# A helical minibinder against a PhyH-family dioxygenase

The target is an ectoine hydroxylase-related dioxygenase from Bacteroidota, of the phytanoyl-CoA dioxygenase (PhyH) family: MKATPLTEQQIEFYNTNGYLVVEDLISPEEVQQYKALYDDFLAGKINVGTNRSDLGADLGNSEKVENITQIMWPSDFIPELLVMPYHLRALAISKQLMGEDSEMDFDMLINKSPFTNTITPWHQDEAYWLNVPDKRATSCWLSLDYATLDSGCMWFVPGSNLREVRQHAFAAKKGGALSCNASEDEGVSVELKPGSCTFHHGRTLHYSRGNSTGGNRRAFIINFRPADMIRYEREHGFDHGKQNAGNRQLQNDEFAK

The starting design is a 63-residue minibinder: SKEKLEVLKAHLEKLQKMQKELQEYLKEAKEDGDKEDAAMAQFFLNMVNGYIRGVQQAIAALQ

Predicted complex (target, then binder):
């Protein structure tokens, strides 16, 4: 429950570079508890309906293994998550990075299956969000496995949080660079042991390689925004995929009559 | 309200521009046999399509 206070140097590092490594956010015992819950989601023991997708779908892999499993809003299906150590400790750190008005915007699970080799291309999260006046945002990326170069650890472009959002118009292949014009030469890789995490600003350029290892790379993400901006987004119907849970409710209503 | 609808429609237009460019990139990558570029474009297309569906549902609910 108690969050370790960040040092002044950690806060300055985050503001300057756009990311921060926080080691051992949860204990090895807590990691095992989260892995068990995560695996229940992956195995389909928790019915999440359309909140589950494969971000690598239609990549020519017809062998039925999901490449990059995304499960949006796990906390809607297991509300106890909201009062468990990860959510509480990540929130407490987010307030130190962003301000006391920080609240959870959404959470999600992202798993890279063994031997998928599918990258998560360079991007800035803010490019996809509704335009709001307060741009403060931080995303916590918790690893439940060893996140290594080979398994698909995160890469960040230091200082990209302080610059304008790069062009996310996906230029035609013949016309130039894909997406936001970043490379590994500009970036730094961040390897993590289980239970460690990164926080990155909504404008920070980030990327991950594919998973070439024989194990899963299970990541649990929580995004934080100012409370007023979350309210503004929800009032406009923008909820980062929560509509999939709403679609489940609509399906239930149909079955009721 | 009319203001909320205008905000959502502007965002949808942005997302649909991204979608169109991704579809063209994916088509070219497939024609060239560049599986890595096709995979990257498909990842972004899957993500953008999710956001488009959500915004379209929000727009429909306001009308």
């Amino acid at each position: 429950m108690k969050a370790t206070p960040l040092t002044e140097q950690q806060i300055e590092f985050y503001n300057t570079n756009g990311y921060l490594v926080v080691e051992d956010l949860i204990s090895p015992e807590e990691v095992q508890q989260y892995k068990a819950l995560y695996d229940d989601f992956l195995a389909g023991k928790i019915n999440v309906g359309t909140n589950r997708s494969d971000l690598g779908a239609d990549l020519g892999n017809s062998e039925k293994v999901e490449n990059i499993t995304q499960i949006m809003w796990p906390s809607d299906f297991i509300p106890e998550l909201l009062v468990m150590p990860y959510h509480l400790r990540a929130l407490a750190i987010s307030k130190q990075l962003m301000g006391e008005d920080s609240e959870m915007d959404f959470d999600m699970l992202i798993n890279k299956s063994p031997f998928t080799n599918t990258i998560t291309p360079w991007h800035q999260d803010e490019a996809y969000w509704l335009n709001v006046p307060d741009k403060r945002a931080t995303s916590c990326w918790l690893s439940l496995d060893y996140a290594t170069l080979d398994s698909g650890c995160m890469w960040f472009v230091p200082g990209s949080n302080l610059r304008e959002v790069r062009q996310h118009a996906f230029a035609a292949k013949k016309g130039g660079a894909l997406s936001c014009n970043a490379s590994e030469d500009e970036g730094v890789s961040v390897e993590l042991k289980p239970g460690s995490c990164t926080f990155h600003h909504g404008r920070t350029l980030h990327y991950s390689r594919g998973n070439s290892t024989g194990g899963n790379r299970r990541a649990f993400i929580i995004n934080f925004r100012p409370a007023d901006m979350i309210r503004y987004e929800r009032e406009h119907g923008f909820d980062h995929g929560k509509q999939n849970a709403g679609n489940r409710q609509l399906q239930n209503d149909e079955f009721a009559k | 309200s009319k203001e909320k609808l205008e905000v959502l429609k502007a965002h949808l237009e942005k997302l649909q521009k991204m979608q169109k460019e991704l579809q063209e990139y994916l088509k070219e990558a497939k024609e060239d046999g560049d599986k890595e570029d096709a995979a990257m474009a498909q990842f972004f297309l899957n993500m953008v399509n999710g956001y488009i569906r959500g915004v379209q549902q929000a727009i429909a609910a306001l009308q």

The site is made mostly of loops, and the binder lays two helices across it. Helix 1 runs from target His236, past Leu130 and Tyr128, to Phe170 and Lys173. Helix 2 returns by way of target Pro121 and Leu55, passes Tyr128, and ends near Gly237 and Phe238. All structures and binding effects here are computed rather than measured, so they may be mistaken.

Each trial makes one or more swaps in the parent sequence, meaning the best binder up to that point.

Trial 1. For binding to the target, p.Gly54Trp is predicted to be beneficial. Gly54, on binder helix 2, only grazes target Gln243, whereas the indole reaches target Met72, His240 and Gly241. Covering that surface is the likely gain, and replacing glycine may also steady the helix. Binder Asp32, Asp34 and Asp37 lose their salt bridges to target Lys173, apparently an affordable loss. Trp54 is carried forward.

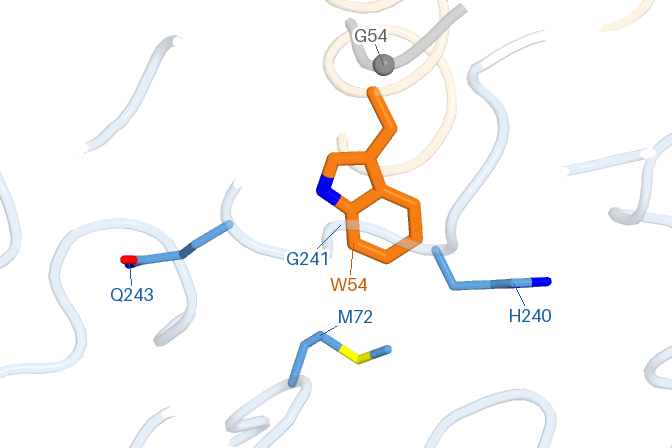
The p.Gly54Trp swap beside target Met72, His240, Gly241 and Gln243, with the old residue gray, the new one orange and the target's residues blue. Throughout, dashed lines are the polar contacts of just the one model drawn; only those that persist from model to model count as bonds in the text.

Trial 2. The binder bearing p.Gln42Arg is expected to stick to the target better than the parent sequence. Both side chains reach from helix 2 to lie against target Asp58, so the contacts alone do not explain the difference. A positive charge beside that carboxylate is a plausible reason. Arg42 is kept.

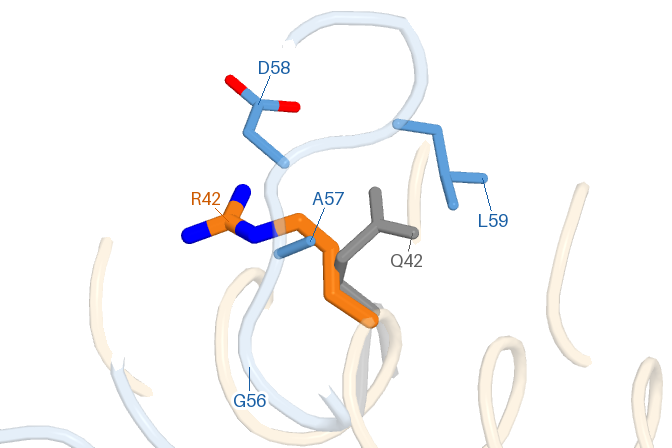
The p.Gln42Arg swap with target Gly56, Ala57, Asp58 and Leu59.

Trial 3. The swap p.His11Tyr is worth a look, because it improves modelled binding. On helix 1, histidine already hydrogen-bonds to the backbone of target Tyr128 and touches Trp129 and Leu130. Tyrosine preserves all this, adds a hydrogen bond to the target Leu130 backbone, and settles against target Tyr128 and Phe238. Binder Trp54 also picks up target Phe238, while binder Val7 lets go of Leu130. The longer aromatic side chain seems to suit a patch offering both nonpolar surface and free backbone groups. Tyr11 joins the parent sequence.

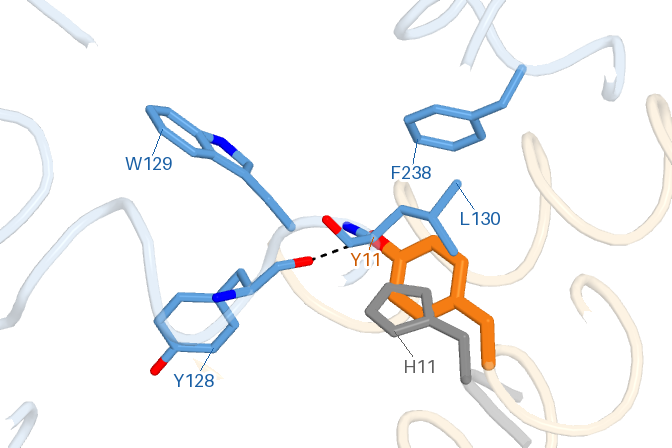
The p.His11Tyr swap among target Tyr128, Trp129, Leu130 and Phe238.

Trial 4. The change is p.Phe43Trp + p.Ala61Arg, and the computed verdict is stabilizing for binding. Both sit on helix 2. Trp43 retains phenylalanine's contacts with target Leu55, Thr120 and Pro121, and trades Ile68 for His123. Where Ala61 has no lasting partner, Arg61 hydrogen-bonds to the target Gly237 backbone and forms a salt bridge with Asp239, though it also approaches the like charge of target Arg248. The broader ring or the new ion pair could be responsible, and this trial cannot separate them. Both swaps stay.

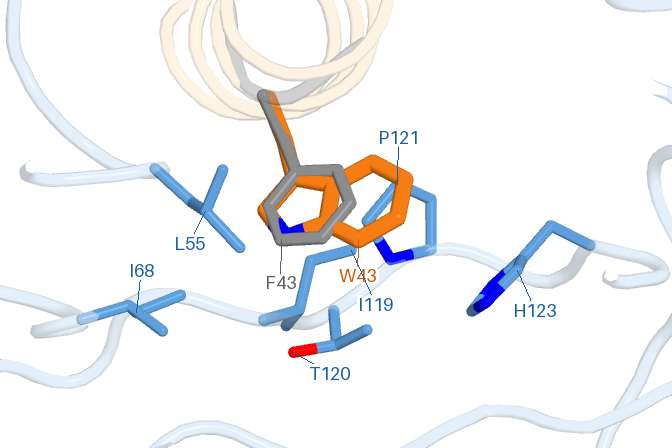
The p.Phe43Trp swap with target Leu55, Ile68, Thr120, Pro121 and His123.

Trial 5. In the prediction, p.Leu8Gln + p.Glu21Lys + p.Asp37His + p.Arg42Ile seems to leave affinity intact. Binder Gln8 stays on target His236 and adds a hydrogen bond to its backbone, while binder Lys21 loses glutamate's bond to the target Phe170 backbone. His37 and Ile42 give up the salt bridges that this parent makes to target Lys173 and Asp58, respectively, although Ile42 still touches Asp58 and adds Gly56. Either these polar links are worth little or gains offset losses. The parent sequence stands.

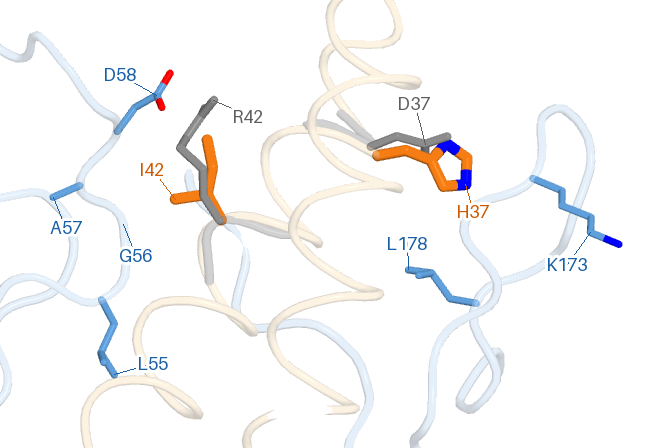
The p.Arg42Ile and p.Asp37His swaps with target Gly56, Asp58, Lys173 and Leu178.

Trial 6. For the binder carrying p.Glu13Ala + p.Leu22Asp + p.Arg53Lys + p.Gln56Arg, predicted association with the target is favored over that of the parent sequence. On helix 2, Lys53 hydrogen-bonds to the backbone of target Thr50, which arginine only brushes. On helix 1, Asp22 largely surrenders leucine's contact with target Phe170, and Lys14 gains a bond to the target Trp129 backbone. Binder positions 13 and 56 have no persistent target contact before or after. The new hydrogen bonds may outweigh what is lost, but no single swap can take the credit. All four are carried forward.

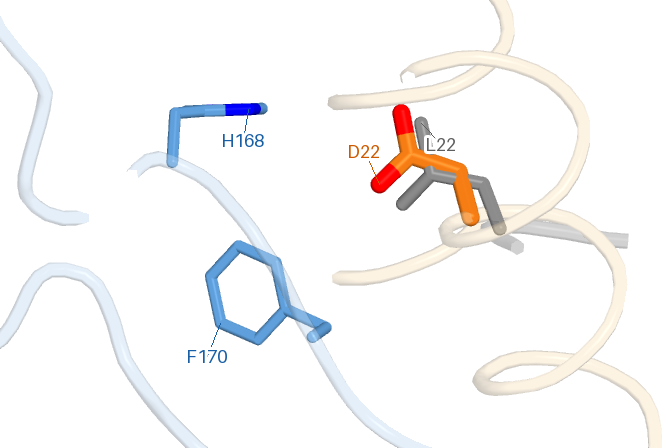
The p.Leu22Asp swap near target His168 and Phe170.

Trial 7. For binding to the target, p.Glu31Asp is computed to be neutral. Neither side chain engages the target from this spot late in helix 1, and the charge is conserved, so the interface presumably has little to notice. The swap is not kept.

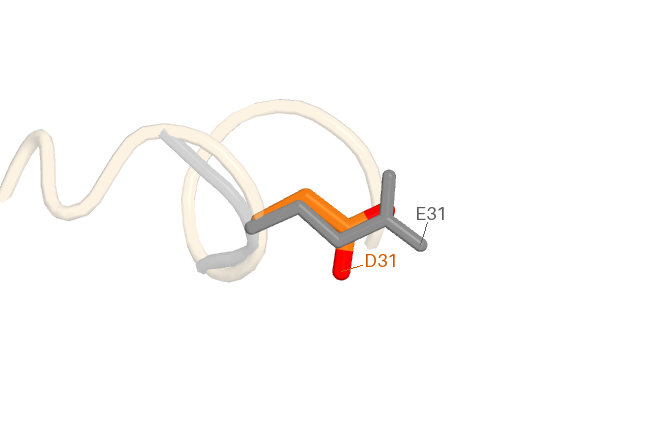
The p.Glu31Asp swap, with no target residue near enough to draw.

Trial 8. The binder bearing p.Arg61Val is predicted to hold the target about as well as the parent sequence. Valine loses both the salt bridge to target Asp239 and the hydrogen bond to Gly237. Those contacts near the end of helix 2 therefore look dispensable, which points indirectly to Trp43 as the more useful swap in trial 4. The parent retains Arg61.

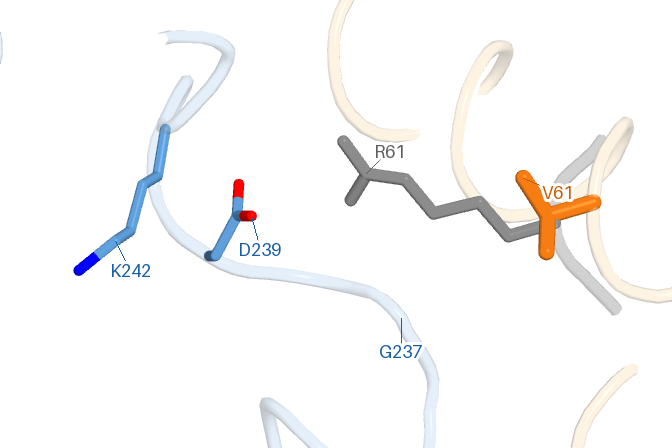
The p.Arg61Val swap with target Gly237, Asp239 and Lys242.

Trial 9. The swap p.Glu21Gly deserves a look, because it hardly moves predicted binding. In this parent, binder Glu21 only skims target His168, Ala169 and Phe170, and glycine keeps a glancing contact with Phe170. There seems to be little to lose at this helix 1 position. The parent sequence is unchanged.

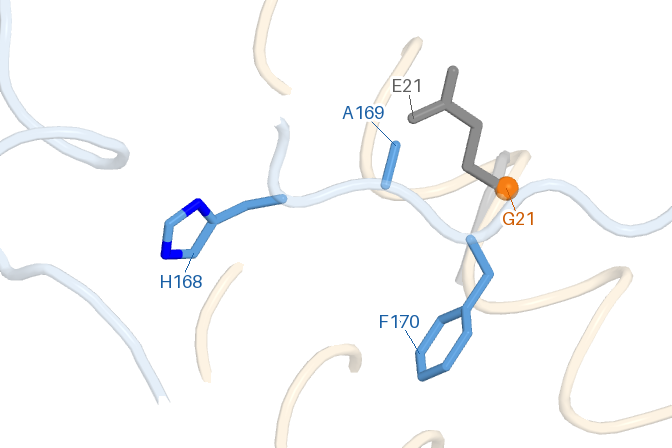
The p.Glu21Gly swap beside target His168, Ala169 and Phe170.

Trial 10. The change is p.Trp43Phe + p.Asn46Pro, and the computed verdict is strongly destabilizing for binding. Binder Phe43 regains target Ile68 at the expense of His123. Binder Asn46 hydrogen-bonds to the backbone of target Asp54, Leu55 and Ala57, whereas proline merely rests against Leu55 and Leu59. Proline has no donor for those bonds and probably strains the middle of helix 2, though the smaller ring at 43 may share the blame. Both swaps are dropped.

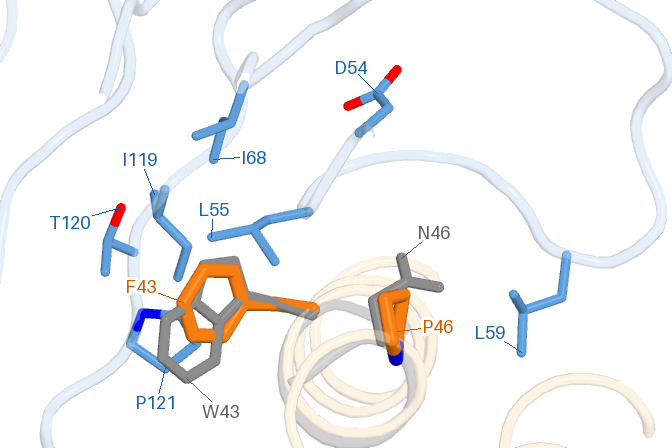
The p.Trp43Phe and p.Asn46Pro swaps with target Asp54, Leu55, Leu59, Ile68 and Pro121.

Trial 11. The pair p.Phe44Ile + p.Val55Met seems to diminish modelled affinity sharply. Binder Phe44 spans target Pro121 and Phe170, but isoleucine reaches only Pro121. Farther along helix 2, Met55 contacts target Phe238 just as valine does. Losing an aromatic bridge between two target loops is the more visible explanation, although a cost from the longer methionine cannot be excluded. Neither is kept.

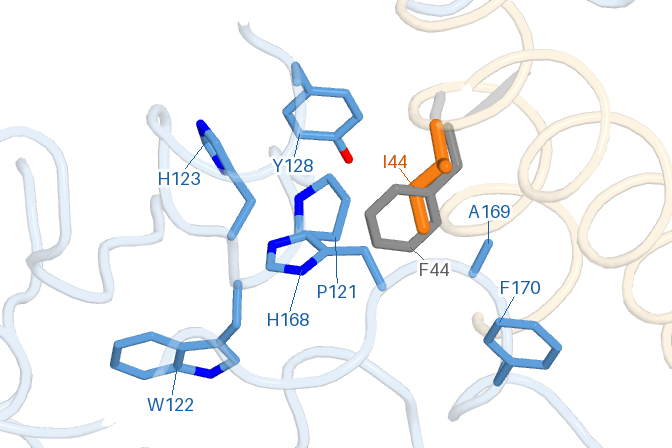
The p.Phe44Ile swap with target Pro121, His123, Tyr128 and Phe170.

Trial 12. For the binder carrying p.Leu8Tyr + p.Tyr25Trp + p.Glu28Gln + p.Trp43Phe, predicted association is heavily disfavored relative to the parent sequence. Binder Tyr8 extends from target His236 to Leu130 and Phe238 and hydrogen-bonds to the nearby target backbone. Binder Trp25 stays on target Phe170, and position 28 shifts from target Ala172 to Lys174. Phe43 again exchanges target His123 for Ile68. That swap is shared with trial 10, making it a suspect, but neither trial isolates it. The added contacts at position 8 do not rescue the combination, and the parent stands.

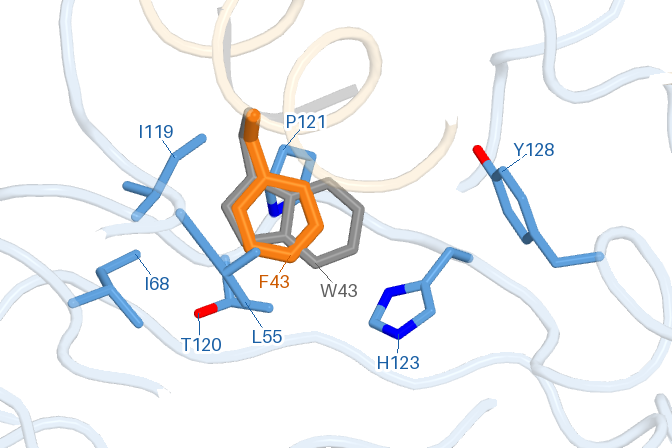
The p.Trp43Phe swap with target Leu55, Ile68, Thr120, Pro121 and His123.

Trial 13. For binding to the target, p.Glu21Asp + p.Trp43Thr + p.Asn46Leu + p.Ala58Gln is predicted to be highly detrimental. Of tryptophan's target partners, the small Thr43 keeps only Pro121. Binder Leu46 still meets target Leu55 but lacks the amide that bonds to that loop. Binder Gln58 loses alanine's contact with target Phe238, and position 21 remains marginal. The losses at 43 and 46 are the likeliest causes. None of the swaps goes forward.

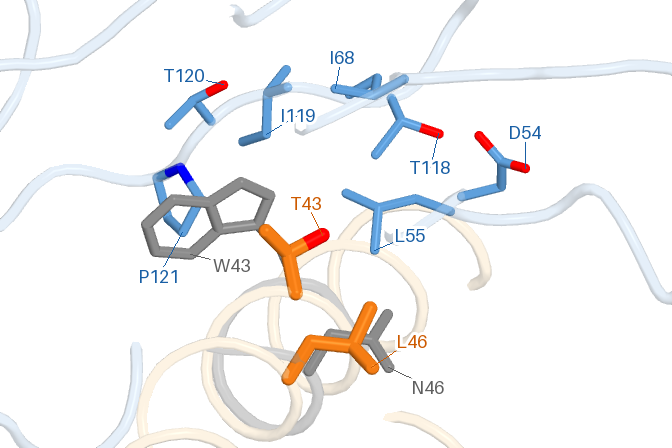
The p.Trp43Thr and p.Asn46Leu swaps with target Asp54, Leu55, Thr120 and Pro121.

Trial 14. The binder bearing p.Trp43Arg is expected to stick far less well than the parent sequence. This variant cannot be placed reliably on the target, so arginine's contacts are unknown. The swap does isolate binder position 43, however, and a reasonable inference is that a flexible, charged side chain cannot replace a broad ring among target Leu55, Thr120, Pro121 and His123. Trp43 stays.

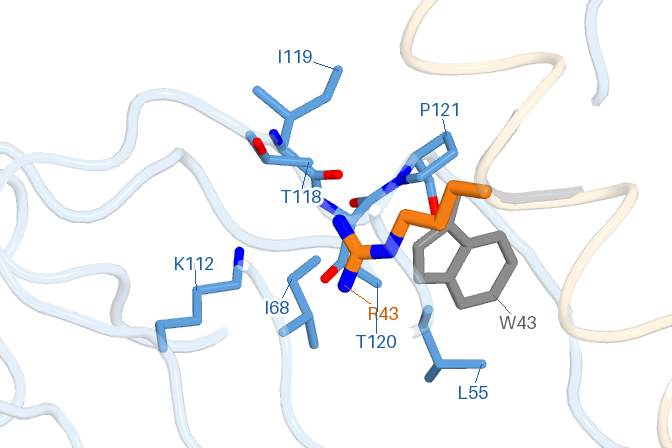
The p.Trp43Arg variant laid onto the parent's pose, with target Leu55, Ile68, Lys112, Thr120 and Pro121.

Trial 15. The set p.Leu8Lys + p.Leu15Phe + p.Glu28Lys + p.Met40Leu merits a look, because it greatly impairs computed binding. Binder Lys8 adds a bond to the target His236 backbone, Lys28 loses target Ala172, and Leu40 keeps methionine's contacts with target Ile119 and Pro121. Binder position 15 goes from grazing target Tyr128 to leaning on Phe238. Meanwhile binder Tyr11 loses its hold on both of those residues and gains a bond to the target Asn131 backbone. Phe15, one helical turn away, may be crowding it out, though the four swaps are not tested separately. All are discarded.

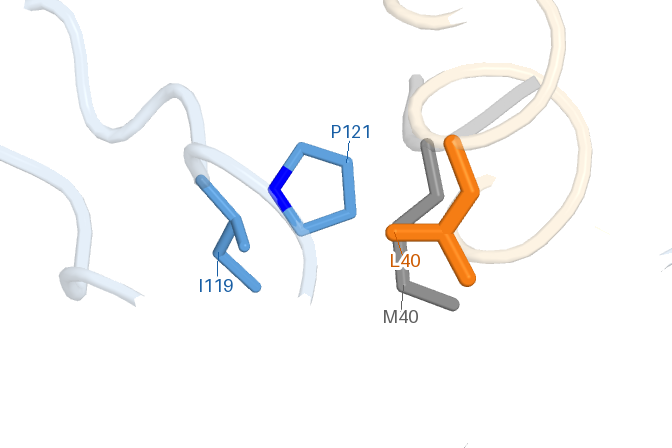
The p.Met40Leu swap beside target Ile119 and Pro121.

The best design is the one from trial 6, carrying p.His11Tyr + p.Glu13Ala + p.Leu22Asp + p.Gln42Arg + p.Phe43Trp + p.Arg53Lys + p.Gly54Trp + p.Gln56Arg + p.Ala61Arg. It is predicted to bind far better than the start, and its interface is modelled with confidence.

Its sequence is: SKEKLEVLKAYLAKLQKMQKEDQEYLKEAKEDGDKEDAAMARWFLNMVNGYIKWVRQAIARLQ

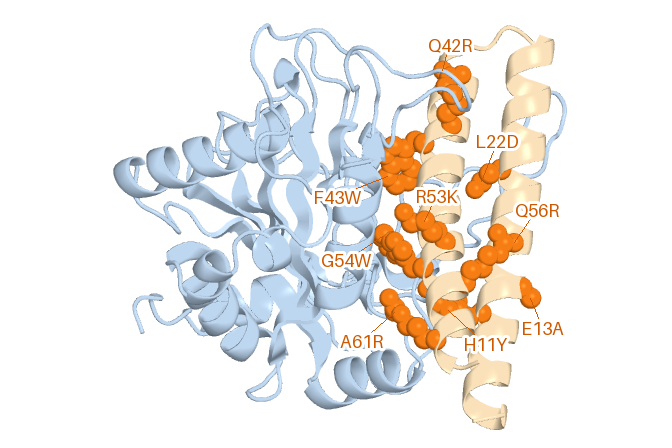
The whole final complex, with the target pale blue, the binder pale orange and the side chains that differ from the start as orange spheres.

Against this target, the predictions favor large aromatic side chains at a few binder positions. The clearest evidence is for Trp54 against target Met72 and His240, Tyr11 along target Tyr128 to Leu130, and Trp43 among target Leu55, Pro121 and His123. Combined swaps also argue for keeping binder Phe44 between target Pro121 and Phe170, and the amide of binder Asn46 against the backbone around target Leu55.

Charged contacts appear less decisive. Arginine is favored over glutamine at binder position 42, beside target Asp58, but Arg61 and Glu21 can be replaced at little predicted cost. The predictions discourage arginine at binder position 43 and, less certainly, a smaller residue at 43 or 44, proline or leucine at 46, and added bulk beside Tyr11.